An arginine, long and positively charged, juts from a helix of the Mth938-like domain-containing protein from Marinicauda. It marks the site addressed here by a 113-residue nanobody. Every structure and outcome below is computed, with nothing measured at the bench.

The target: MARRERAPDAPLPIDAFGDGGFRIAGRRHEGSILLFAGEVHPWPRGDAAGPKDVAAADLSLFLDAADRPDVLVLGVGPAMRHPATELRKALREAGIGLEVADTPAACRLYNLIAGESRRVGAALMAV

The starting nanobody: DVQLQASGGGSVQAGGSLRLSCVASQNLPDDVIMGWYRQVPGSQRERVALIIGDSTMYAGSVEGRFTISRDNAKNSIYLQMNNLKPEDSAVYYCRADIRRDYWGQGTQVTVSS

Folding the sequences together gives this model.
Amino acid sequence: MARRERAPDAPLPIDAFGDGGFRIAGRRHEGSILLFAGEVHPWPRGDAAGPKDVAAADLSLFLDAADRPDVLVLGVGPAMRHPATELRKALREAGIGLEVADTPAACRLYNLIAGESRRVGAALMAV
Amino acid sequence: DVQLQASGGGSVQAGGSLRLSCVASQNLPDDVIMGWYRQVPGSQRERVALIIGDSTMYAGSVEGRFTISRDNAKNSIYLQMNNLKPEDSAVYYCRADIRRDYWGQGTQVTVSS
């Protein structure tokens, strides 16, 4: 039986970003966030850390999931900056494709991938 | 209204290379997502590669073999396809995401064993 309702773990669209936060599926979220499995999680370290300080522990929501995402989009703030090589290696070993972009681009990439019903997560530094 | 013109397809033996081109009818800002999708008859379109600004993304099946690039002076994106396999045979469509989706007409790629 087909259902018209969204699956509970379907990706949530990002409606807007800016002013230190995001609007996700109609709700405002302040600060940096993690998106996965239909949920929005606060990410306070994303507000304080630079991209090179993002560690695997910051991404435990994705790495420790029973059903890991195929792709993780990392939004690194207002301008493109690269995370540490060790983070890229950890995600690759876990089978998670890492896509890095400035936060505005990351939001657009995330929405495009999520709309195609791919298993996708996001870690987004607020701008 | 944006029009996209795809070209560069053709027939090649496995292990060969092709370069696809997609020309937009107008200049597109760097914050527009552009990319390539492919489709075999009877199947859903599959994302192959995306580009937005300096960021690129690839399907796992093509990573390391395909390279997407953008030339803003020519309003174009390209897909360099190396080490082609028969599984890469499809119609390749370019896409631009500007408030709504714009698609090229497609270009056939055929890879024989």

Numbering runs sequentially along each chain, without an antibody scheme. On the target helix, that arginine, Arg108, is followed by hydrophobic Leu109, Leu112 and Ile113, then acidic Glu116. The nanobody meets them with its three CDR loops and part of its framework. Each step alters the best design so far.

Problem: What does D97W do in the nanobody's CDR3?

Solution: It is predicted to impair binding. Binder Asp97 only grazes target Leu112. Tryptophan offers much more hydrophobic surface, but the variant has no reliable placement on the target, so contacts cannot explain the loss.

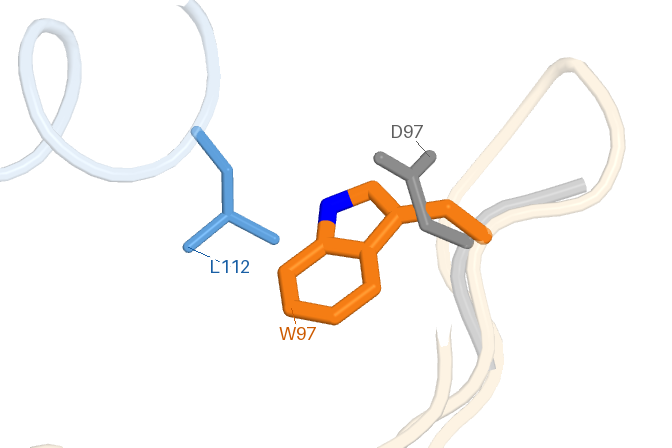
D97W overlaid on the earlier pose near target Leu112, with the old side chain gray, the new one orange and target residues blue. The close-ups each come from a single predicted structure, whose polar contacts are dashed; the text follows the consensus of the predictions, so the two can differ.

Problem: How does L50Y in CDR2 fare?

Solution: The modelled interaction gets much weaker. Binder Leu50 rests against target Leu112, and with tyrosine the binding geometry becomes uncertain. A larger, hydroxyl-tipped ring may not fit where the two leucines meet.

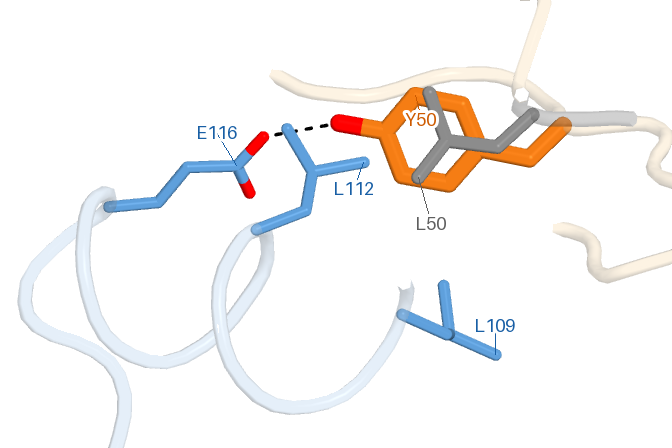
L50Y with target Leu109, Leu112 and Glu116.

Problem: What follows from I33Q in CDR1?

Solution: Predicted binding suffers badly, and no dependable pose emerges. Binder Ile33 nestles against target Arg108, Leu109 and Leu112, a largely greasy surface that probably suits a polar amide poorly.

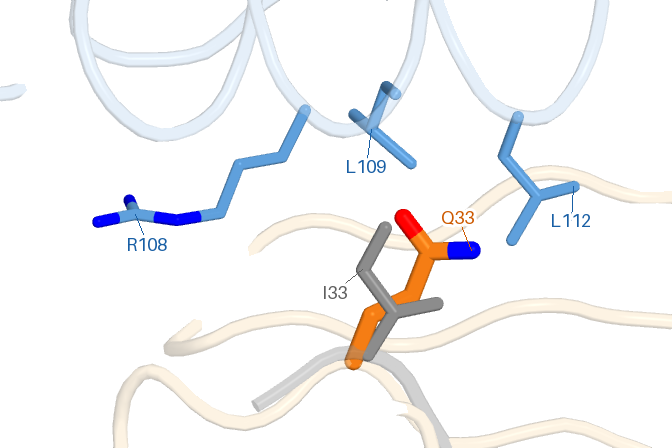
I33Q overlaid on the earlier pose, with target Arg108, Leu109 and Leu112.

Problem: And D31Y, in the same loop?

Solution: The modelled interaction weakens. Binder Asp31 forms a salt bridge with target Arg108, which neutral tyrosine cannot do. Either the lost charge or the added bulk could matter, as the variant cannot be placed with confidence.

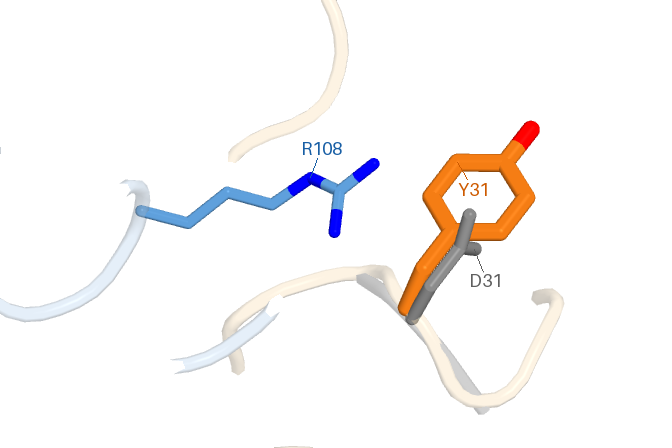
D31Y overlaid on the earlier pose, with target Arg108.

Problem: What happens with I52A in CDR2?

Solution: This substitution is predicted to impair binding. Binder Ile52 lies against target Ala105, Arg108 and Leu109. Alanine's lone methyl group probably cannot span that patch, though its pose is too uncertain to tell.

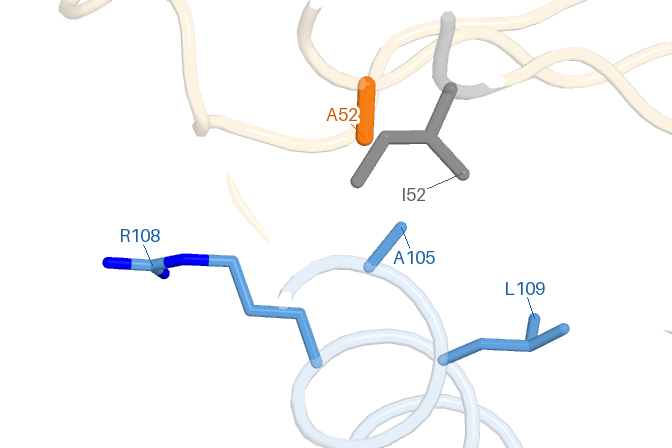
I52A with target Ala105, Arg108 and Leu109.

Problem: What is the effect of S55R, further along CDR2?

Solution: Computed binding gets weaker, with no trustworthy pose. Binder Ser55 lightly brushes target Met80, Val100 and Ala101, and a long, charged arginine may be hard to accommodate among these nonpolar neighbours.

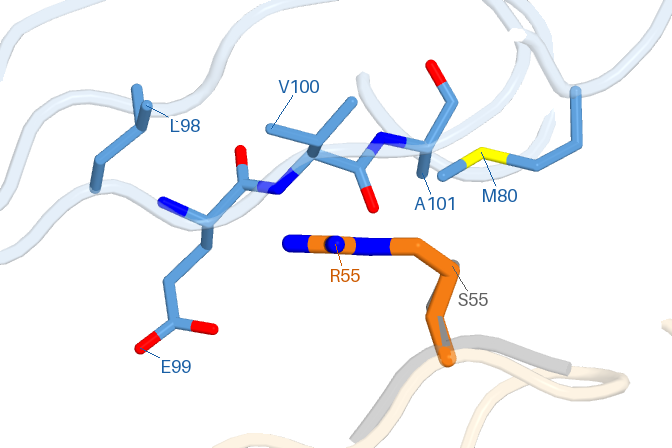
S55R overlaid on the earlier pose, with target Met80, Leu98, Glu99, Val100 and Ala101.

Problem: What does I33L/R95N do across CDR1 and CDR3?

Solution: The pair is predicted to impair binding severely, and leaves the pose unresolved. Leucine changes the branching of binder Ile33, which faces target Arg108, Leu109 and Leu112. Short, neutral asparagine replaces binder Arg95, which leans on target Leu112 and forms a salt bridge with Glu116. Either substitution, or both, could be responsible.

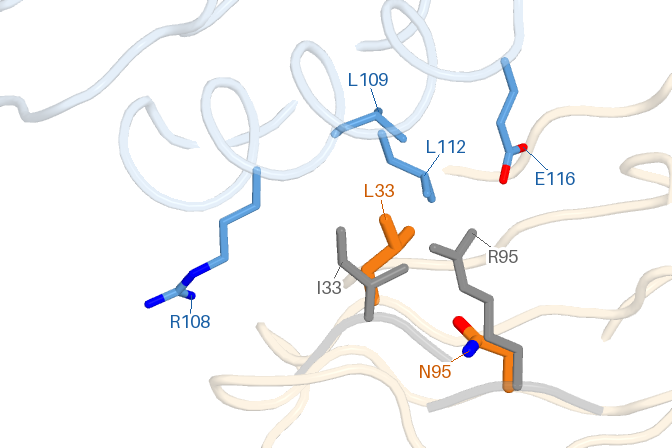
I33L/R95N with target Arg108, Leu109, Leu112 and Glu116.

Problem: How does G53K in CDR2 turn out?

Solution: It is predicted to improve binding. Binder Gly53 has no lasting contact, whereas Lys53 forms a salt bridge with Asp102 in a target loop. That new charge pair plausibly explains the gain, and G53K is carried forward.

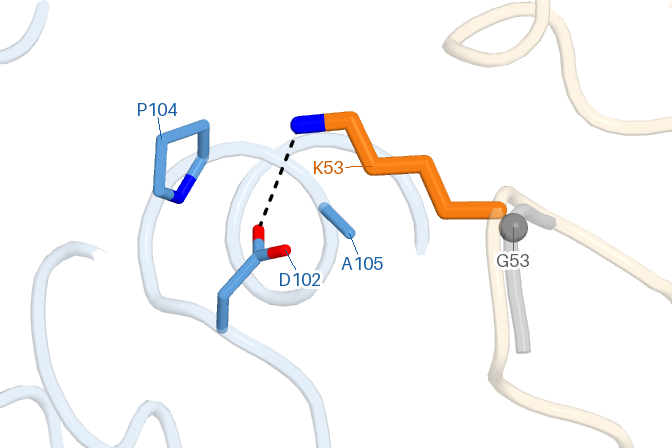
G53K with target Asp102, Pro104 and Ala105.

Problem: What about I52L, next door?

Solution: The modelled interaction gets weaker. In the best design so far, binder Ile52 touches target Ala105 and Arg108, while Leu52 keeps only Ala105. The two side chains are isomers, so the position of the branch seems to matter.

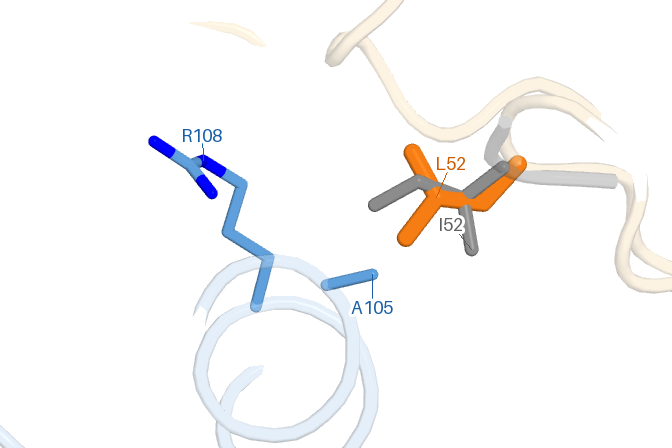
I52L with target Ala105 and Arg108.

Problem: What comes of D54E in CDR2?

Solution: The modelled interaction gets stronger. Binder Asp54 has no consistent partner, but Glu54 settles against target Met80. The charge is unchanged, so the extra methylene probably supplies useful reach. D54E joins G53K.

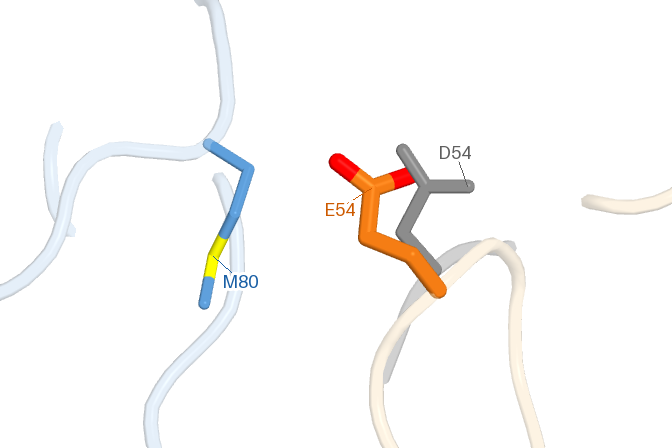
D54E with target Met80.

Problem: How does D97W behave in this updated design?

Solution: Predicted binding falls sharply. Binder Asp97 now rests on target Leu112. Trp97 keeps that contact and adds a backbone hydrogen bond to target Arg108, so the contacts do not account for the decline.

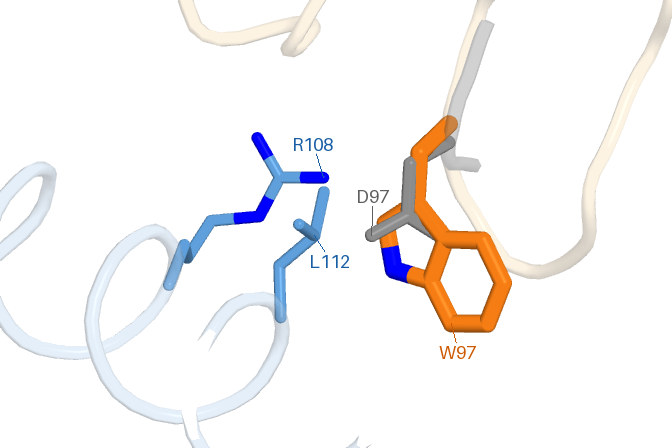
D97W with target Arg108 and Leu112.

Problem: What does D31E/R100G do across CDR1 and CDR3?

Solution: Together they are predicted to improve binding, and both are kept. Binder Asp31 has packing and a salt bridge with target Arg108, which Glu31 merely skims. Neither Arg100 nor Gly100 on the binder holds a steady contact, and binder Glu54 now sits near the like-charged target Asp102. None of this explains the gain, and neither substitution can be credited alone.

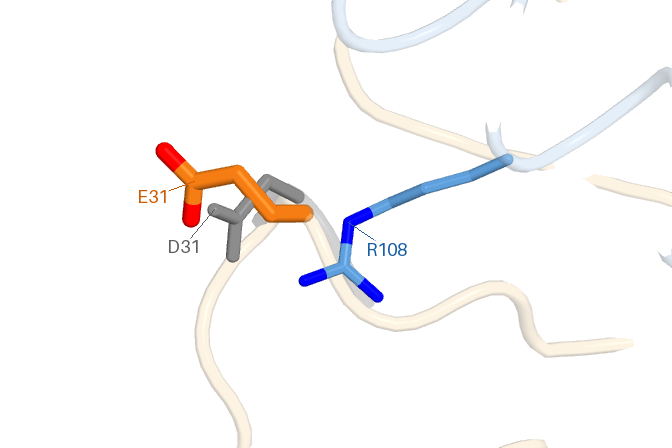
D31E with target Arg108.

Problem: With those two in place, what does D97W do?

Solution: The modelled interaction becomes far weaker. The nanobody adopts a different pose, trading its Asp97 contact with target Leu112 for Trp97 contacts with Val71 and Glu99 on the target's strands. The bulky ring may sit poorly in the earlier arrangement.

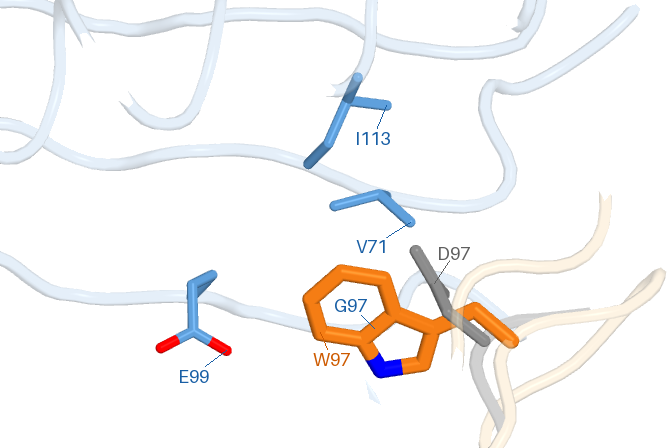
D97W with the old binder overlaid on the new pose, beside target Val71, Gly97, Glu99 and Ile113.

Problem: How does I52L fare on this background?

Solution: It is predicted to impair binding greatly. Binder Leu52 again holds target Ala105 but loses Arg108. Binder Glu54 also leaves target Met80 and the vicinity of Asp102, suggesting that the disturbance spreads along CDR2.

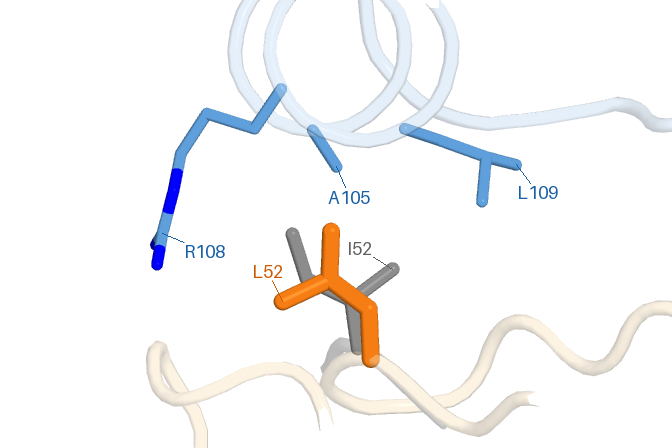
I52L with target Ala105, Arg108 and Leu109.

Problem: What results from S55V/D97W, in CDR2 and CDR3?

Solution: Computed binding is much weaker, and the pose changes. Binder Ser55 touches target Ala101 and hydrogen-bonds to the backbone of target Val100, whereas Val55 lands on target Leu112 and Glu116. Binder position 97 moves from target Leu112 to target Asp70, Val71, Gly97 and Glu99. Losing serine's hydroxyl may contribute, but D97W alone already brings a large predicted loss, so valine's share is unknown.

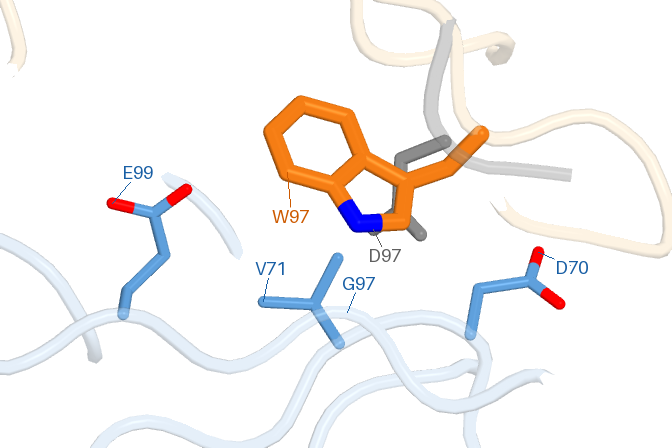
D97W with the old binder overlaid on the new pose, beside target Asp70, Val71, Gly97 and Glu99.

Problem: What does I33F bring to CDR1?

Solution: The modelled interaction weakens drastically, leaving no convincing pose. Phenylalanine is hydrophobic too, so the fit of binder Ile33 against target Arg108, Leu109 and Leu112 probably depends on size and shape as well as greasiness.

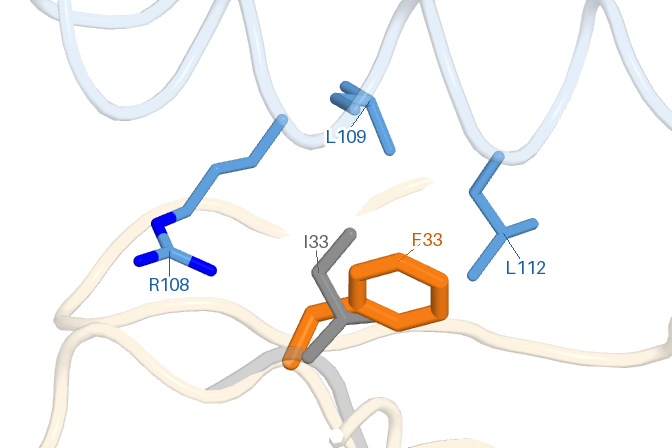
I33F overlaid on the earlier pose, with target Arg108, Leu109 and Leu112.

Problem: What is the effect of I98D in CDR3?

Solution: Predicted binding is essentially unchanged. Neither Ile98 nor Asp98 on the binder engages the target consistently, which may be why such different chemistry is tolerated. The substitution is not kept.

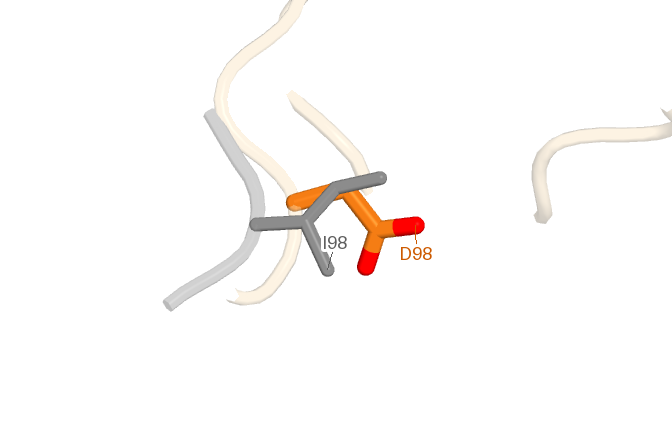
I98D, with no target residue near enough to draw.

The overall best design is D31E/G53K/D54E/R100G. It is predicted to bind far better than the starting nanobody, with moderate confidence in the modelled interface.

Its sequence: DVQLQASGGGSVQAGGSLRLSCVASQNLPDEVIMGWYRQVPGSQRERVALIIKESTMYAGSVEGRFTISRDNAKNSIYLQMNNLKPEDSAVYYCRADIRGDYWGQGTQVTVSS

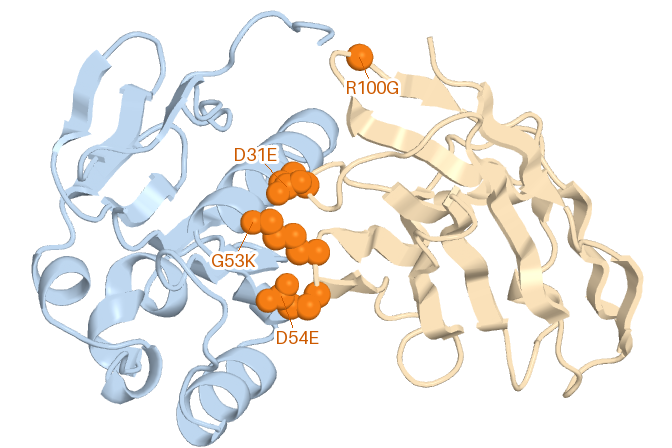
The whole final complex, with the target pale blue, the binder pale orange and side chains that differ from the start as orange spheres.

So what does this target want? Along its helix, the predictions favor aliphatic side chains of a particular shape: binder Ile33 against target Arg108, Leu109 and Leu112, and binder Ile52 against target Ala105 and Arg108. Target Glu116 takes a hydrogen bond from binder Tyr37 and salt bridges from binder Arg47 and Arg95, while binder Met57 covers target Val71, Glu99 and Ile113. No step tests those four binder residues individually.

Toward the target's loops, the predictions favor reach from CDR2, with a positive Lys53 for target Asp102 and the longer acid Glu54 for target Met80. Beside them, the binder's small, polar Ser55 bonds to the target backbone at Val100. In CDR3, compact Asp97 is preferred to tryptophan beside target Leu112.

The predictions argue against large rings at binder positions 31, 33, 50 and 97, glutamine at 33, arginine at 55, and shortening or rebranching Ile52. They favor preserving the hydrophobic fit on the helix and adding contacts from CDR2 positions that have no steady partner.